# Mutating a minibinder against 2-amino-thiazoline-4-carboxylic acid hydrolase

The target is 2-amino-thiazoline-4-carboxylic acid hydrolase from Alphaproteobacteria.

Target sequence: MDSDIKLKDELTQKIGVLTRRETEARIIAPFVDALIKTFGKEKITPILEKTVMELARNQGSSLAKEYGSDVSAFLETLKFWTQGGALEIDLLEKSETKLDFNVTRCRYAEMYKALGIQDLGAVLSCNRDAAMIEGFNEGARLDRETTIMGGGECCTFRYTFDNTNEQG

Starting binder: SDDFDDDDFDDIEMMMEMMFEMVEQVQNVFAKYDPDDEKFKEALREVFEEFLAAAKERGDDDLVDEFLPFFEEFLQ

Computed backbone of the complex, before any changes:
Amino acid sequence: MDSDIKLKDELTQKIGVLTRRETEARIIAPFVDALIKTFGKEKITPILEKTVMELARNQGSSLAKEYGSDVSAFLETLKFWTQGGALEIDLLEKSETKLDFNVTRCRYAEMYKALGIQDLGAVLSCNRDAAMIEGFNEGARLDRETTIMGGGECCTFRYTFDNTNEQG
Amino acid sequence: SDDFDDDDFDDIEMMMEMMFEMVEQVQNVFAKYDPDDEKFKEALREVFEEFLAAAKERGDDDLVDEFLPFFEEFLQ
């Protein structure tokens, strides 16, 4: 976790994102199960999705305020998710308007699978990515056709940044 | 909806927000204390007690009763 850039989020620095997601999953999963049992999955799942995506969007905005909102800044923040080998990444392309990589190993997915909650893991973790980039840069979008969590061989991250309307 | 209205939606959304805030406080305990430290369990219990008190203040007693045994087991 020795980034040359000092993080304001000392919690992430001290215990890492993977540990934060496992702690979250172990508490949230029984809670969500109870809600689903009471109100039905059809009613509860959209509320959970909305809540998690709002948290991710806010996190993206906070990171952009600290690091900037261009491709290089976003790639730098990715180190919080890869630390400790939590993600293994194969970088394919980086420019001012594109960031393409594959995740070839995802220890978040391995953790949720070990807990028996892969479906919940997609909501708690994978769904954050699209919301986070939107909060990070309103002109940026994620296109991701496959994920390891969803049974794919890799996660195909394809970001596009439209920086013509903002300083980049 | 049938027996699930906008007030139910807002209440559940707020409870979820409270749960995620509580999770962050649990993570703060992990960052501050070694799990072998006696203060680790004490700090963790305080986080859960604050969550339960806040839920009870909102009138979510059914939620409190349902989750109290889980939190006690988690502290084992």

Every structure and outcome here is predicted by computation, and none has been measured.

## Candidate 1

M16->D/F30->L/F67->G scores far below the starting binder, our first template, and has no reliable pose. In the template, M16 touches target I47 and L48, F30 meets target I15 and T23, and F67 covers target P30 and F31. Putting a charge against hydrophobic residues and removing aromatic rings could each be costly.

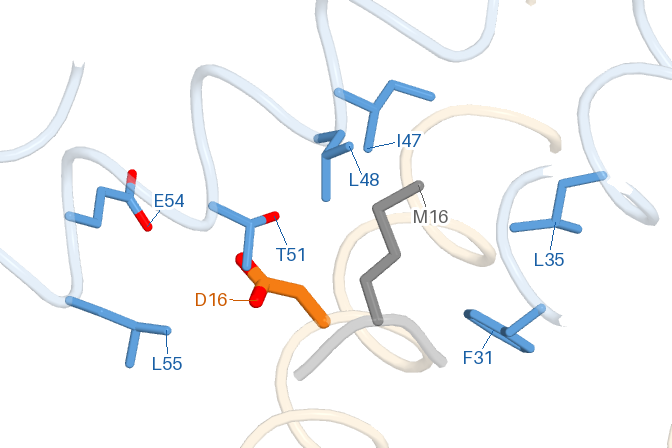
M16->D laid onto the template's pose near target I47 and L48, with the old side chain gray, the new one orange and target residues blue. Here and below, any dashes link polar atoms that lie close in one sampled model; only those that persist from model to model count as bonds in the text.

## Candidate 2

F4->Y/M15->A/V26->P also scores far below the template and cannot be placed with confidence. Originally F4 rests on target F39, K43 and I47, M15 on target F31, and V26 on target I27. Alanine offers less hydrophobic surface, and proline may distort the binder's first helix.

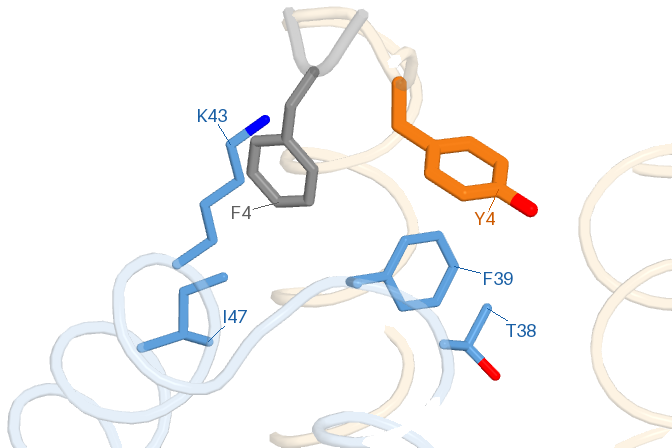
F4->Y beside target F39, K43 and I47.

## Candidate 3

M16->P/F67->Y scores far below the template, leaving no dependable pose to inspect. Proline replaces the methionine lying against target I47 and L48 and removes a helical hydrogen bond donor. That seems more disruptive than adding a hydroxyl to binder F67, although the mutations are not separated.

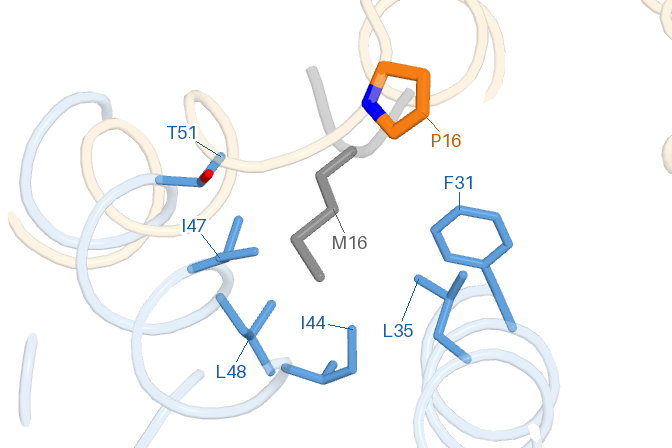
M16->P laid onto the template's pose near target I47, L48 and T51.

## Candidate 4

With M16->H/F20->Y/Q27->D, the binder scores far below the template and its placement is uncertain. The template's F20 nestles among target E24, I28, L48, T51, V52, L55 and L124, while its Q27 hydrogen-bonds to target R20. Added polarity probably suits neither the largely hydrophobic pocket nor the surface under binder M16.

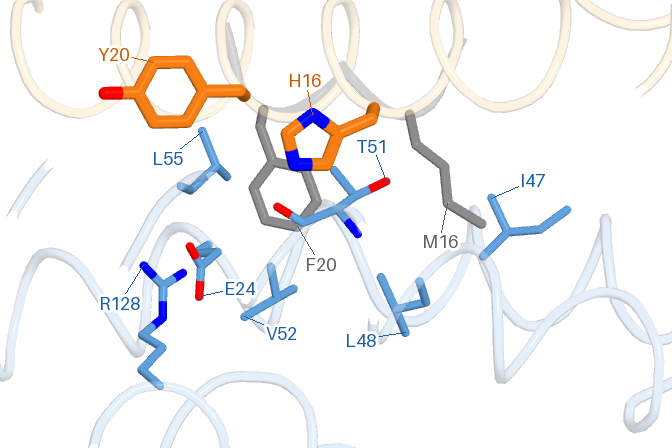
F20->Y/M16->H laid onto the template's pose near target L48, T51, V52 and L55.

## Candidate 5

F9->Q/N28->E/G59->L scores above the template and replaces it. Binder Q9 still touches target I47, and E28 leans on target L11, which asparagine only grazed. Binder L59 makes no consistent contact, so it may act indirectly. Elsewhere, binder M16, L63 and F67 gain target T51, F39 and L35 respectively, while some packing on target I27 and I28 is lost.

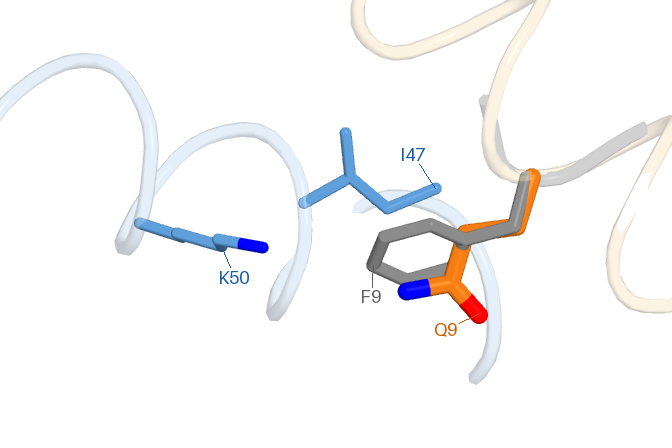
F9->Q beside target I47 and K50.

## Candidate 6

V23->A/E24->A/R58->E scores below the new template and is dropped. Binder A23 keeps target I27 but no longer reaches target E24 or I28, and A24 gives up the salt bridge to target R20. Either loss could matter. Binder position 58 has no stable contact before or after.

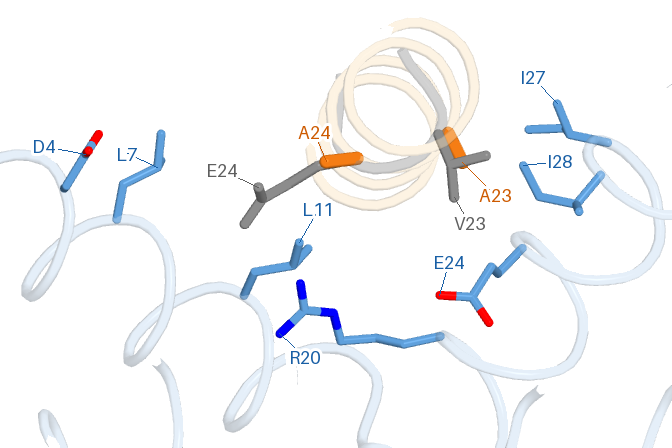
V23->A/E24->A beside target R20, E24, I27 and I28.

## Candidate 7

E13->L/E17->Q/E24->D scores about level with the template, which stays. Binder L13 trades a salt bridge with target K50 for packing, and Q17 removes a negative charge near target E54; these effects may offset each other. Binder D24 preserves the bridge to target R20, suggesting that either acid serves.

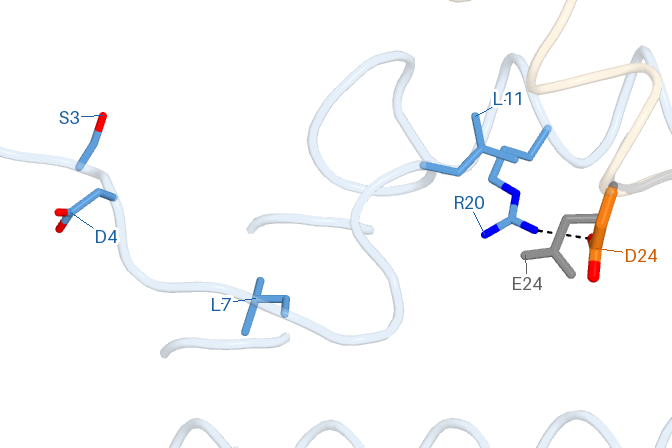
E24->D beside target L11 and R20.

## Candidate 8

S1->E/Q27->D/F70->M scores below the template and is set aside. Binder Q27 lies against target L11, I15, R20 and T23, hydrogen-bonding to the arginine's backbone and side chain. Aspartate replaces all this with a salt bridge to that arginine, apparently a poor exchange. Binder M70 retains target P30 and F31, and position 1 remains unengaged.

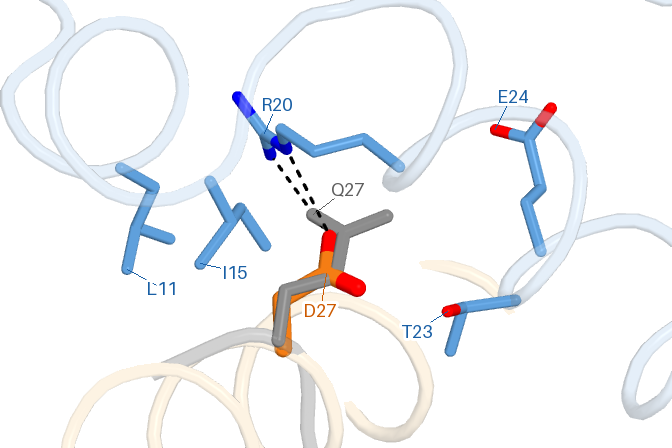
Q27->D among target L11, I15, R20 and T23.

## Candidate 9

E17->P/L63->I scores above the template, and both mutations are carried forward. Proline, usually risky in a helix, removes the like charge near target E54 and settles against target T51. Binder I63 reaches target A34 and T38 as well as F39, which leucine already touched. Reduced repulsion and broader packing may both contribute.

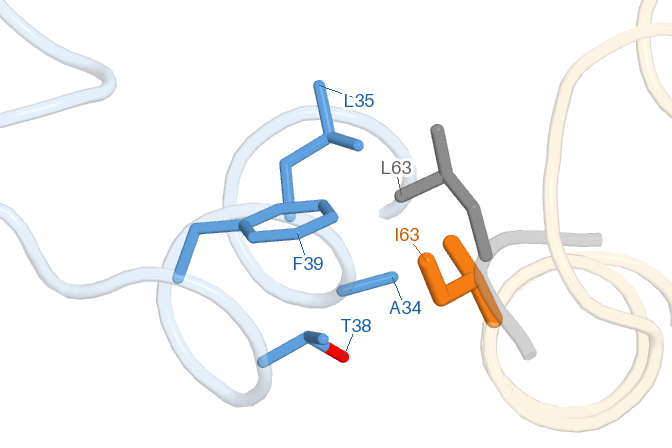
L63->I near target A34, T38 and F39, with the earlier binder laid onto the candidate's pose.

## Candidate 10

D3->L/P17->T/M19->W scores far below the template and is discarded. Binder T17 loses proline's contact with target T51, and neighbouring M16 loses that partner too. Binder W19 still meets target I28 and F31, but its bulk may shift the helix. Binder position 3 stays out of the interface. These modest contact changes do not fully explain so large a drop.

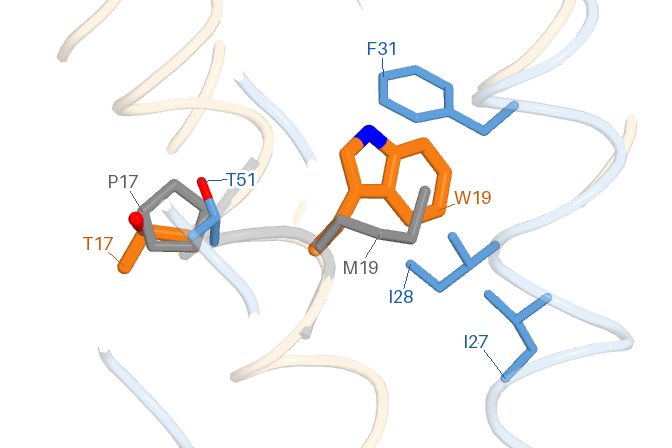
M19->W/P17->T beside target I28, F31 and T51.

## Candidate 11

E13->Q/M19->Q scores roughly even with the template and is not adopted. Binder Q13 keeps target I47, and Q19 keeps target I28 and F31. A polar side chain close to methionine in size is thus tolerated at 19, suggesting that fit matters more there than strict hydrophobicity.

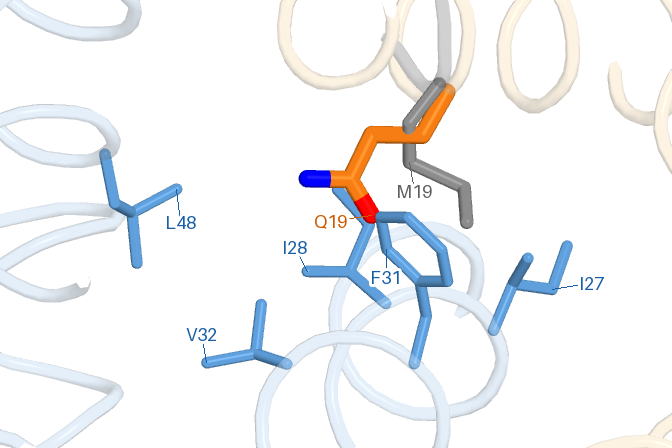
M19->Q beside target I28 and F31.

## Candidate 12

E24->R/Q27->M/F70->D scores below the template, which is retained. Binder R24 cannot form the salt bridge to target R20, and M27 preserves glutamine's packing without its hydrogen bonds. Binder D70 also lets go of target P30. Losing the polar partners of target R20 is a plausible cause, though not an isolated one.

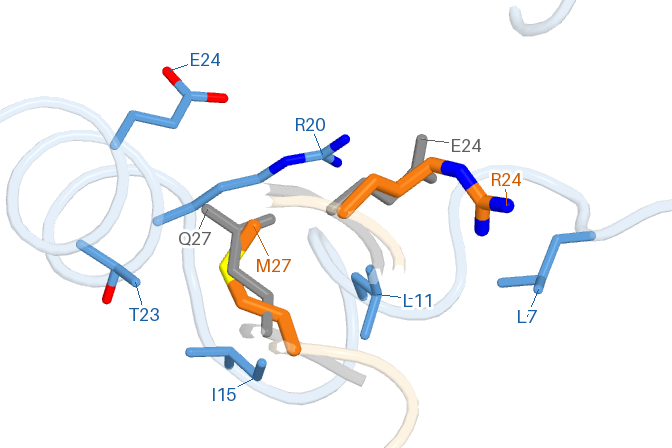
Q27->M/E24->R beside target L11, I15, R20 and T23.

## Candidate 13

E24->I/A31->K/L59->M scores below the template and goes no further. Each mutation loses something: I24 the bridge to target R20, K31 the packing and backbone hydrogen bond with target K14, and M59 the contact with target F31. The template's L59 by now touches both target F31 and L35, whereas methionine keeps only the latter.

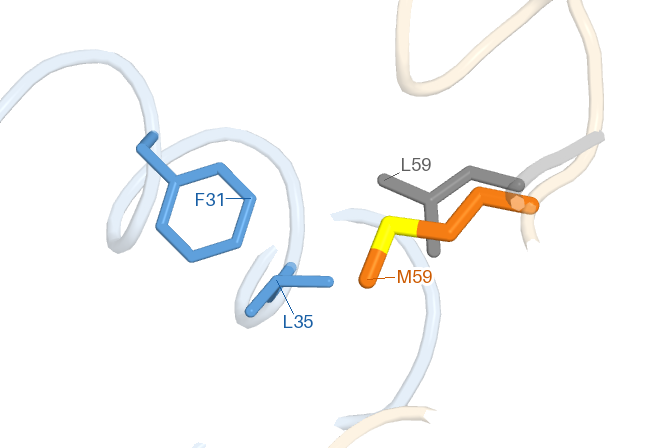
L59->M beside target F31 and L35.

## Candidate 14

E28->D/L59->F/F74->Q scores about the same as the template, so nothing is carried forward. Binder F59 keeps target F31 and L35, and D28 merely brushes target L11, as glutamate now does. Binder Q74 loses target I27, but F70 picks it up, perhaps compensating.

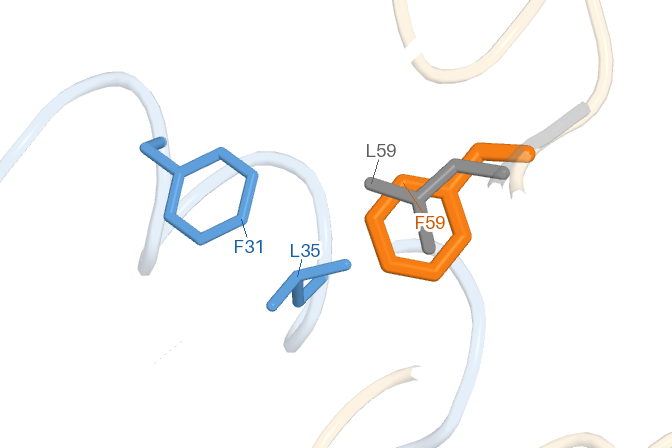
L59->F beside target F31 and L35.

## Candidate 15

With E66->G/F67->Y, the binder again scores about level, and the template stands. Glycine forfeits packing on target A34 and a salt bridge to target K37. Tyrosine also loses target A34, but keeps P30 and F31 and hydrogen-bonds to the backbone of target I27. Its tolerance here points toward M16->P as the likelier problem in candidate 3.

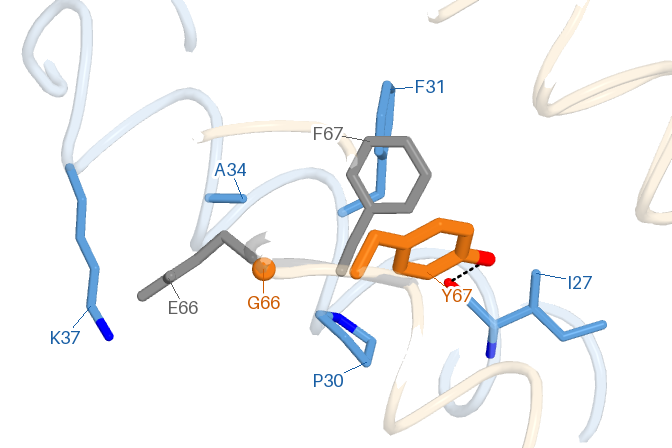
F67->Y/E66->G beside target I27, P30, F31 and K37.

## Candidate 16

E13->K/M19->L/F70->K scores above the template and takes its place. The mutated residues keep their target partners: I47 for K13, I28 and F31 for L19, and P30 for K70. Around them, binder M15, F48 and F71 gain target F31, I27 and P30 respectively, while binder Q9 and M16 lose target I47. Leucine may fit more snugly, or the lysines may benefit a very acidic binder; the contacts do not decide.

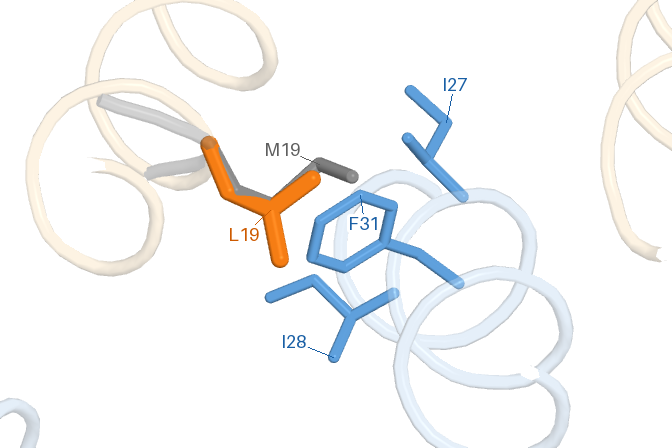
M19->L beside target I27, I28 and F31.

## What the target wants from a binder

Candidate 16 is the best design and scores far above the start, with a confidently predicted interface. It carries F9->Q/E13->K/E17->P/M19->L/N28->E/G59->L/L63->I/F70->K.

Final binder: SDDFDDDDQDDIKMMMPMLFEMVEQVQEVFAKYDPDDEKFKEALREVFEEFLAAAKERLDDDIVDEFLPKFEEFLQ

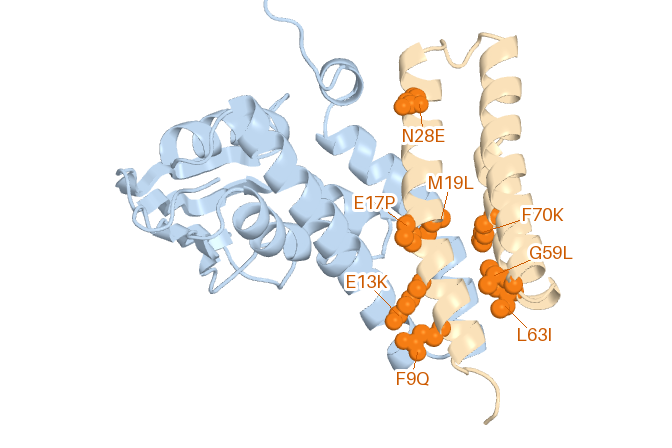
The final complex, with the target pale blue, the binder pale orange and side chains that differ from the start as orange spheres.

Because mutations always come in groups, preferences at single positions are inferences. The predictions favor a hydrophobic face on the binder's first helix: M16 against target L48 and T51, F20 in the pocket lined by target I28, L48, V52 and L55, and V23 over target I27 and I28. They also favor a medium-sized side chain at binder 19 and compact, uncharged proline at 17.

At the edge of this face, target R20 appears best served by glutamine at binder 27 and an acid at 24. The target surface from P30 to F39 suits leucine or phenylalanine at binder 59, isoleucine at 63 and an aromatic ring at 67. Binder position 13 accepts varied chemistry.

The predictions disfavor designs that put polar residues or proline at binder 16, crowd 19 with tryptophan, shrink 23, or deprive target R20 of its salt bridge or hydrogen bonds.